Scientist: The target is a DUF3024 domain-containing protein from Gammaproteobacteria.

Target sequence: MVNRGALMLRYSQVAVDWLNKVDPVPTSELTVESVNEERTVYLVSNEVADSPDSVMAWVKLNHLVLFEGELFQWYVDESLWPKKRNWALFQEWFTIECHSVVEDTMIGHPIIDDDA

Starting minibinder: SKAEEIKERAGEVAEKIDHTIKGFEEGELPFKYTKKKLKAILSDAENMKSQIEGGGFKPEELSAEEKLVVYNEMKKLIAKAESALAELEAAEQ

In silico complex, binder last:
Amino acid sequence: MVNRGALMLRYSQVAVDWLNKVDPVPTSELTVESVNEERTVYLVSNEVADSPDSVMAWVKLNHLVLFEGELFQWYVDESLWPKKRNWALFQEWFTIECHSVVEDTMIGHPIIDDDA
Amino acid sequence: SKAEEIKERAGEVAEKIDHTIKGFEEGELPFKYTKKKLKAILSDAENMKSQIEGGGFKPEELSAEEKLVVYNEMKKLIAKAESALAELEAAEQ
């Protein structure tokens, strides 16, 4: 067991609708199901993952960085991003999921930070 | 006709696959966007192929001969999307 929790953001229909609306190469639509099939896993401290209240507090404090990180994975062109990336919009777009128990099955092979 | 509509749409989607891959290769479209769009295209083409096979079109919409033609167009589109996804995944490696 590692000293980290795993946090993910679940996209809402509102968020998916926006992704489809600004799509620079419109063709087949994204769905809530397809967008949420594979998501970024954010490693957080054990203290953050300890309770729903600690998770919510941390996400609220960091919501701008998280929001912009998610948007960049979809569109590098910032003109396509929503202008007001406030906490209210964040909560409209995302449901927070966090797991406090994480197992590293790569025994003897520590996680390497590749300087992203 | 319905067959002509399906063939025209397939050609348009094939061009969009090319544009999407080109945008990724040129750094204009991120990996996540590219992967999710190609998978959505693949899913739509598979659904259309299933509808053609499964009687989702009345004989007056698509004759037996027309069904074979558009079925093969969907097979080609599916193969193109699968090839693009394979190239994308290899480029990420």

All structures and binding effects here are model predictions, so experiments might show otherwise.

Is the K32Y+Y33E+A40F+D44N variant a gain or a loss for binding?

Colleague: A large predicted loss. In the starting binder, Lys32 forms a salt bridge with target Glu70, Tyr33 hydrogen-bonds to target Asp23, and Ala40 and Asp44 meet target Ser28. All four lie on helix 2. The variant cannot be placed reliably, and no single change can take the blame.

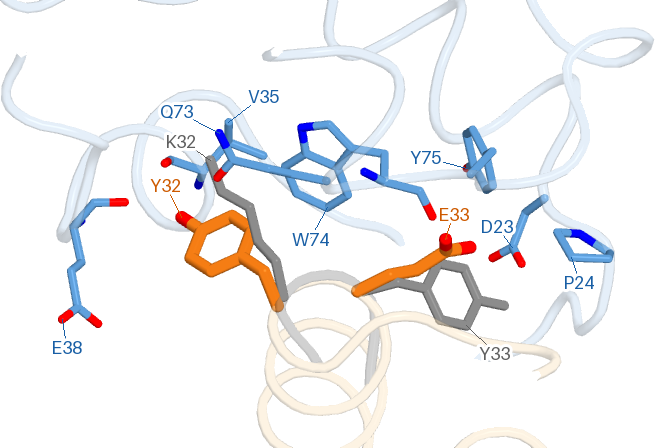
Y33E and K32Y are overlaid on the earlier pose near target Asp23, Gln73 and Trp74, with old side chains gray, new ones orange and target residues blue. Dashes in these pictures mark polar contacts in a single prediction; the discussion ignores those that don't recur across predictions.

Scientist: Is R9M+D44T an upgrade?

Colleague: No, a steep predicted downgrade, with no dependable binding arrangement. Binder Arg9, on helix 1, only grazes target Thr27, whereas binder Asp44 hydrogen-bonds to target Ser28. Disturbing that bond is a plausible cause, though the changes are not separated.

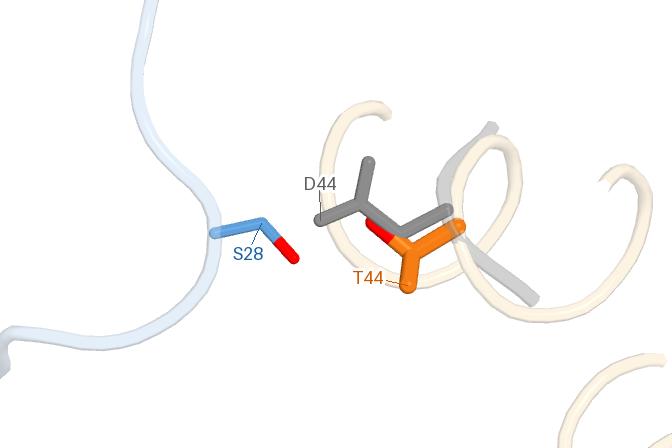
D44T is overlaid on the earlier pose beside target Ser28.

Scientist: In the model, does V13Q+K16Y tighten or loosen the complex?

Colleague: It loosens the modelled complex greatly. On binder helix 1, Val13 has no steady contact, but Lys16 hydrogen-bonds to the backbone of target Pro26 and lies against target Thr27. A rigid ring may not reproduce lysine's flexible reach, though the new contacts are uncertain.

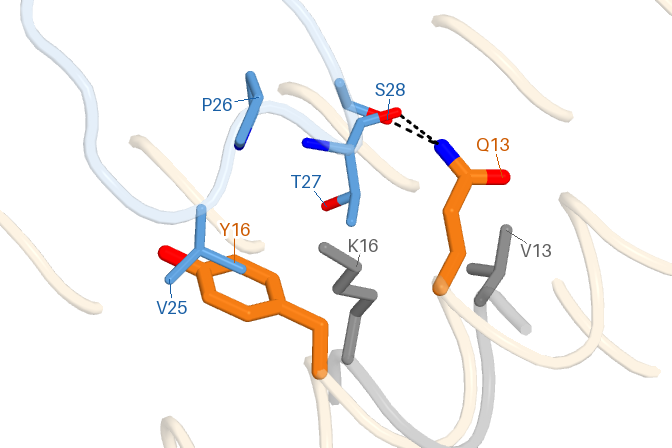
K16Y and V13Q are shown with target Val25, Pro26, Thr27 and Ser28.

Scientist: What's the binding outcome of A40S?

Colleague: A large predicted reduction. Binder Ala40 rests its methyl group against target Ser28. Serine adds a hydroxyl that may be costly to strip of water in a close fit, but there is no trustworthy pose to confirm this.

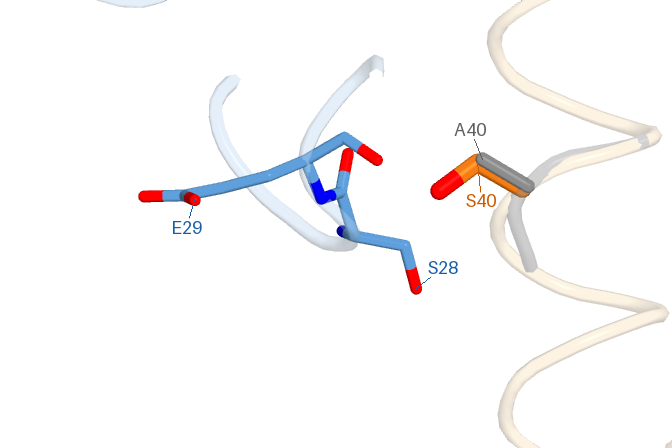
A40S is overlaid on the earlier pose near target Ser28 and Glu29.

Scientist: Does K36A weaken or strengthen the binder's grip?

Colleague: It strengthens the predicted grip, and this variant becomes the incumbent. Binder Lys36, on helix 2, touches target Trp74 and hydrogen-bonds to the backbone of target Ser34. Alanine keeps only the tryptophan contact. Meanwhile, binder Lys32 trades its salt bridge with target Glu70 for a bond to the backbone of target Glu38, and binder Lys39 pairs with target Glu37. A short side chain may let the helix settle more comfortably.

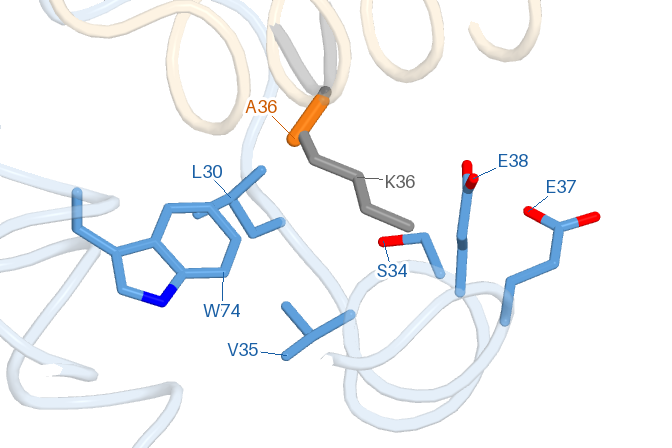
K36A is shown with target Ser34, Glu37, Glu38 and Trp74.

Scientist: With K36A carried forward, tell me if E28F+Y33F+K35A+K37R compromises binding.

Colleague: Yes, predicted binding is badly compromised, and the binder's placement becomes uncertain. Binder Tyr33 loses the hydroxyl that bonds to target Asp23, and binder Lys35 loses the charge that pairs with target Glu38. Arginine keeps the charge of binder Lys37, another partner of that aspartate, but alters its shape. Binder Glu28 only brushes target Val76. The individual effects cannot be untangled.

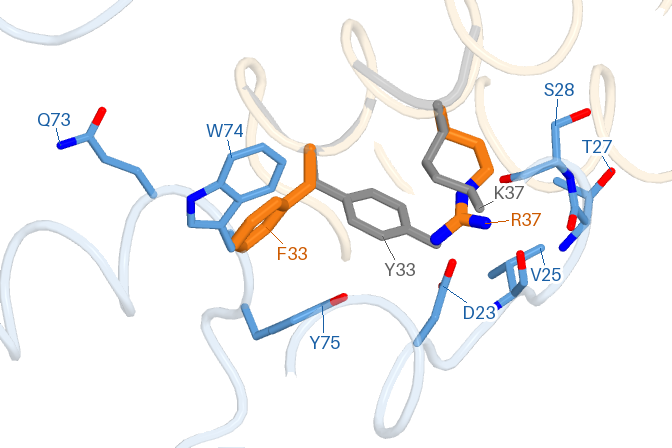
K37R and Y33F are overlaid on the earlier pose near target Asp23, Ser28 and Trp74.

Scientist: Is P30S+Y33E+A40S+S43E a gain or a loss?

Colleague: A heavy loss, as predicted. In the binder's loop, Ser30 replaces proline's broad packing across target Gln73 to Val76 with two bonds to the target backbone and contact with target Trp74. Binder Glu33 puts a negative charge near target Asp23, which probably repels it. Binder Ser40 hardly reaches the target, and binder position 43 has no steady contact either way.

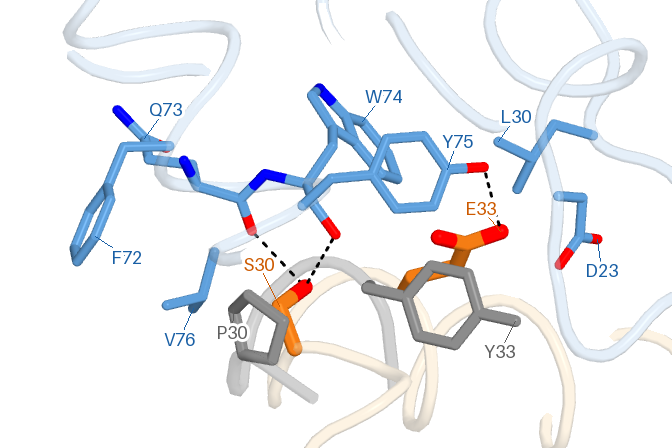
Y33E and P30S are shown with target Asp23, Gln73, Trp74 and Tyr75.

Scientist: Is R9K an upgrade?

Colleague: No, more of a sidegrade in the model, so the incumbent stays. Binder Arg9 skims target Thr27 and Ser28, while lysine makes no lasting contact. Swapping one positive residue for another at the rim would be expected to matter little.

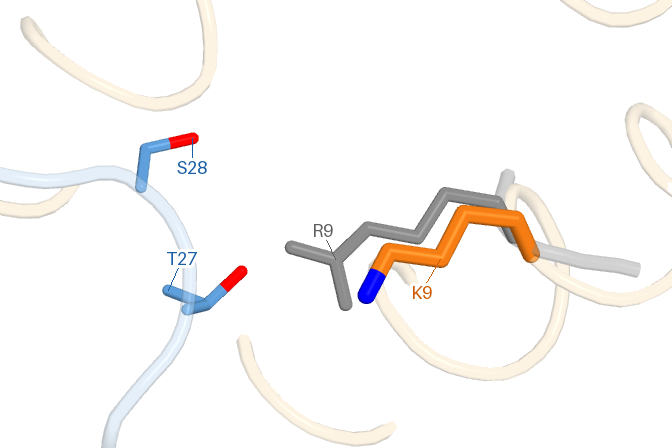
R9K is shown with target Thr27 and Ser28.

Scientist: Does A40F+D44L tighten or loosen the complex?

Colleague: It loosens the computed complex sharply, leaving no reliable pose. Binder Ala40 and Asp44 both sit against target Ser28. Phenylalanine probably crowds that spot, and leucine cannot supply aspartate's hydrogen bond. Either or both could be responsible.

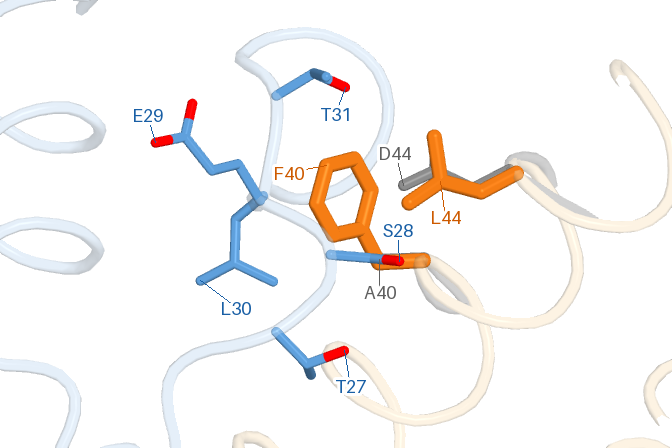
A40F and D44L are overlaid on the earlier pose near target Thr27, Ser28 and Glu29.

Scientist: What's the outcome of A40S now that the binder carries Ala36?

Colleague: Again a large predicted reduction. Binder Ser40 exchanges alanine's contact with target Ser28 for a hydrogen bond to the backbone of target Glu29, and binder Asp44 stops packing against target Ser28. The added bond apparently does not repay the loss of a snug fit.

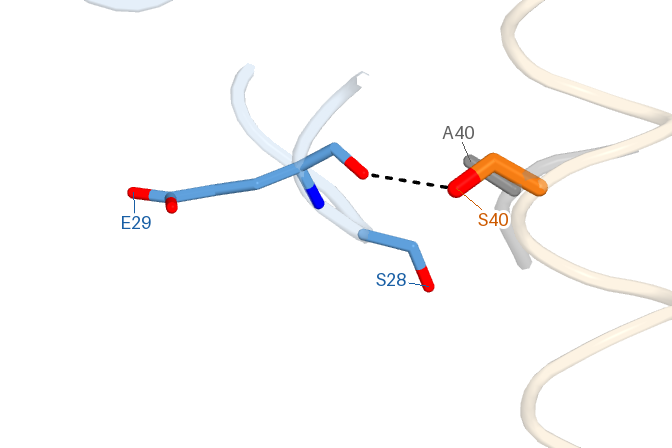
A40S is shown with target Ser28 and Glu29.

Scientist: Does E12W+I21L+K32E+K37E weaken or strengthen the grip?

Colleague: It weakens the predicted grip severely, and no clear binding geometry emerges. Binder Glu12 and Ile21, on helix 1, have no steady contacts in the incumbent. Binder Lys32 and Lys37, however, engage target Glu38 and Asp23 respectively. Reversing their charges beside these acids probably causes repulsion, although neither reversal is isolated.

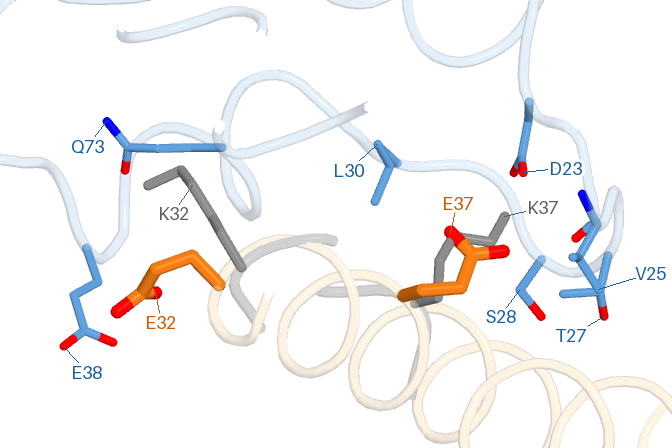
K37E and K32E are overlaid on the earlier pose near target Asp23, Glu38 and Gln73.

Scientist: Tell me if D44Y compromises binding.

Colleague: Yes, modelled binding suffers greatly. Binder Asp44 both touches and hydrogen-bonds to target Ser28. Tyrosine's contacts cannot be assigned with confidence, but this single change suggests that the site prefers a compact carboxylate. That also fits the variants containing asparagine, threonine or leucine here.

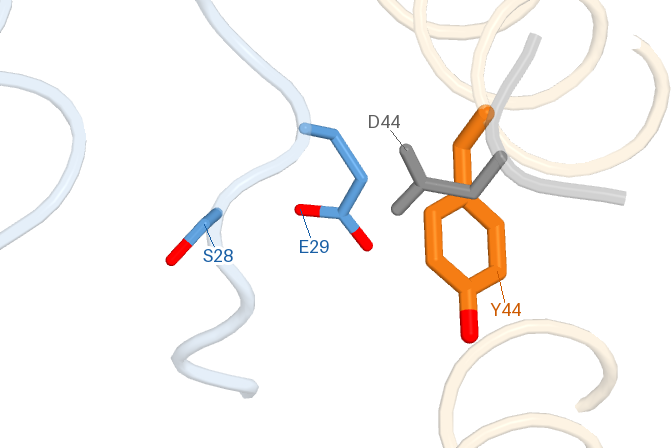
D44Y is shown with target Ser28 and Glu29.

Scientist: Is P30S+Y33E a gain or a loss?

Colleague: A large computed loss, even with binder positions 40 and 43 left alone. Binder Ser30 again bonds to the target backbone, and binder Glu33 bonds to target Tyr75 but faces the like charge of target Asp23. Binder Ala40 and Ile41 lose their packing, and Lys39 its salt bridge. Repulsion is a likely contributor, though the loop change may share the blame.

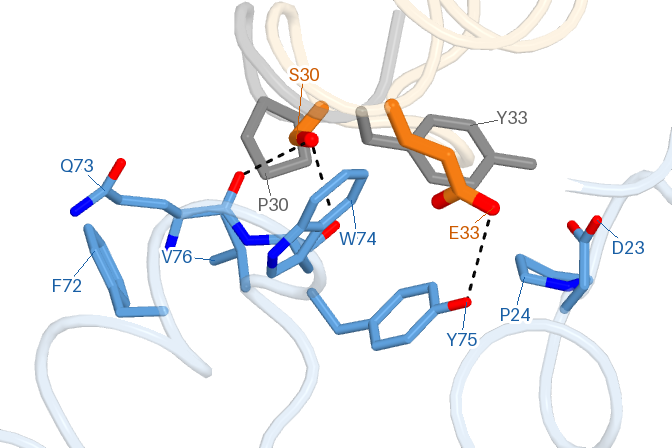
Y33E and P30S are shown with target Asp23, Pro24, Trp74 and Tyr75.

Scientist: Is P30T+Y33H+K35H+I41L an upgrade?

Colleague: Yes, a predicted upgrade, and all four changes join the incumbent. Binder Thr30 keeps much of proline's packing and adds a bond to the backbone of target Gln73. Binder His33 gives up target Asp23, but lies against target Leu30, Trp74 and Tyr75 and bonds to the tryptophan's backbone. Binder His35 loses the salt bridge to target Glu38, and binder Leu41 touches target Ser28 instead of Thr27.

Binder His19 and Thr20 now reach target Thr27, while binder Ala36, Ala40 and Asp44 lose contacts. The interface seems to shift, and no one change earns the credit.

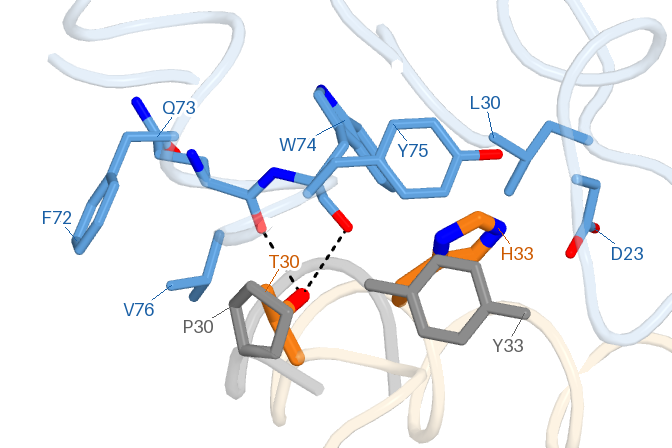
Y33H and P30T are shown with target Leu30, Gln73, Trp74 and Tyr75.

Scientist: Does H33Y tighten or loosen that complex?

Colleague: It loosens the modelled complex a great deal. Binder Tyr33 regains its bond to target Asp23 and bonds to the backbone of target Val25, but histidine's bond to target Trp74 goes, along with contacts from binder His19, Thr20 and Glu28. That exchange does not readily explain so large a drop.

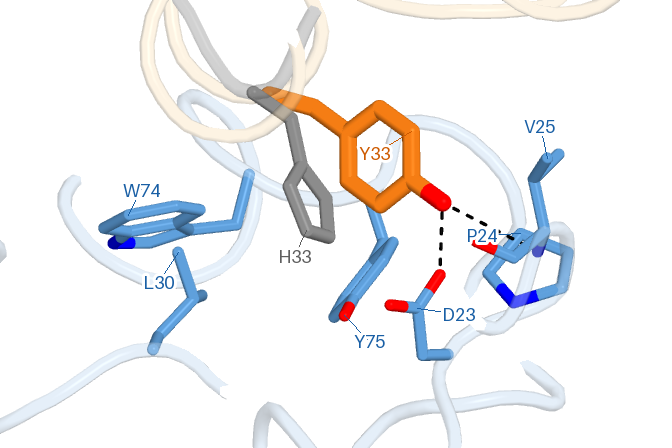
H33Y is shown with target Asp23, Val25, Trp74 and Tyr75.

Scientist: What's the binding outcome of H19E?

Colleague: No meaningful predicted shift, so the incumbent keeps His19. This helix 1 residue touches target Val25 and Thr27, and glutamate retains only the threonine contact. The valine contact seems to contribute little.

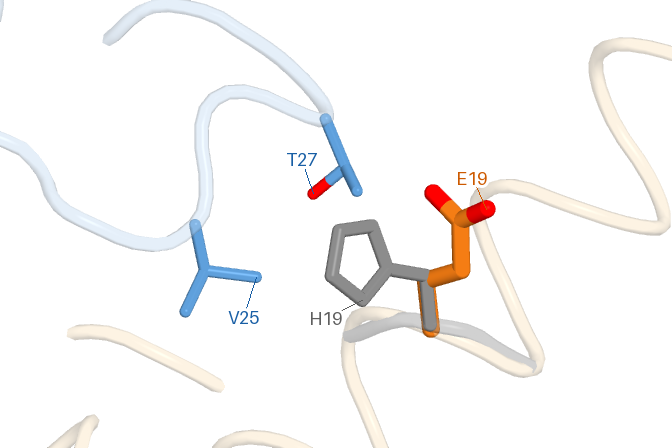
H19E is shown with target Val25 and Thr27.

Scientist: Does H33Y+L41I weaken or strengthen the grip?

Colleague: It strengthens the predicted grip, giving a new incumbent. Binder Tyr33 bonds to target Asp23 and the Val25 backbone, while binder position 41 moves from target Ser28 back to Thr27. Binder Lys16 regains its bond to target Pro26, and binder Ala36 meets target Trp74 again.

This variant differs from H33Y alone only at binder position 41, so with tyrosine present, isoleucine is strongly favored over leucine. Its branch near the backbone may suit the seating that tyrosine requires.

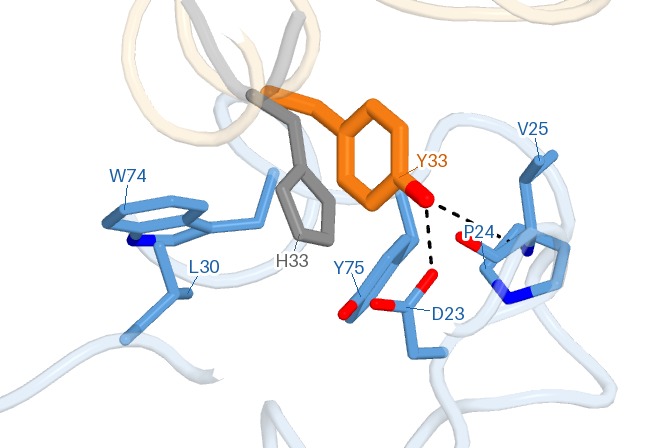
H33Y is shown with target Asp23, Pro24, Val25 and Trp74.

Scientist: Tell me if K16I compromises binding.

Colleague: Yes, predicted binding is weaker, and the incumbent stays. Binder Ile16 still lies against target Val25 and Thr27, but cannot make lysine's bond to the backbone of target Pro26. Binder Lys37 also loses a bond to target Thr27. Packing alone seems an incomplete substitute.

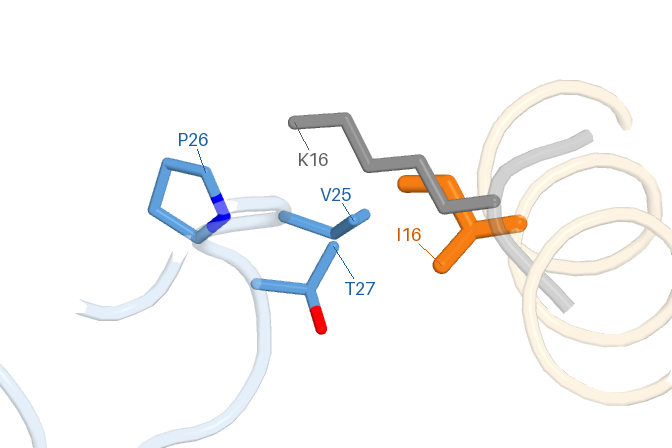
K16I is shown with target Val25, Pro26 and Thr27.

Scientist: Which design ranks best overall?

Colleague: The one carrying P30T+K35H+K36A relative to the start. Its predicted binding is far better, and its interface is modelled with confidence.

Its sequence: SKAEEIKERAGEVAEKIDHTIKGFEEGELTFKYTHAKLKAILSDAENMKSQIEGGGFKPEELSAEEKLVVYNEMKKLIAKAESALAELEAAEQ

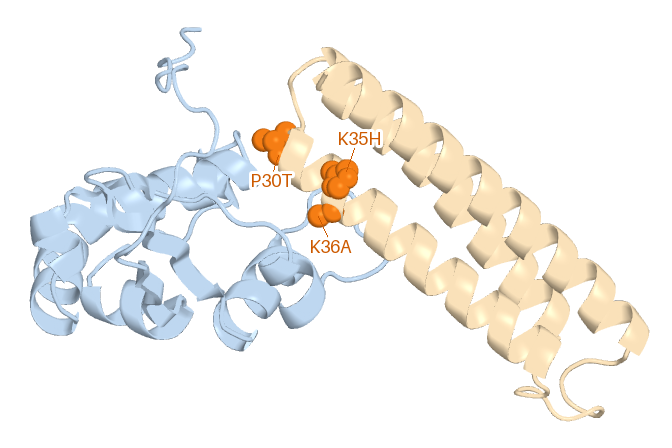
The whole final complex shows the target in pale blue, the binder in pale orange and the side chains changed by P30T+K35H+K36A as orange spheres.

Scientist: What does this target want from a binder?

Colleague: The predictions favor holding two target patches, the loop from Asp23 to Leu30 and the region around Trp74. Binder Tyr33 spans both with its ring and hydroxyl, and does best with Ile41 against target Thr27. Histidine at binder position 33 also serves alongside Leu41, so these positions should be chosen together.

Along the target loop, the favored binder has a positive Lys37 for target Asp23, a long hydrogen-bond donor in Lys16 for target Pro26, and a tiny Ala40 and compact Asp44 for target Ser28. Around target Trp74, it has a small Ala36, Lys32, and a Thr30 that both packs and hydrogen-bonds, although the benefit of Thr30 is never separated from that of His35.

The predictions disfavor serine at binder position 40, tyrosine at 44, isoleucine at 16, and Tyr33 paired with Leu41. Combined changes also argue against bulk at binder position 40 and acids at 32, 33 or 37, which face acidic target residues.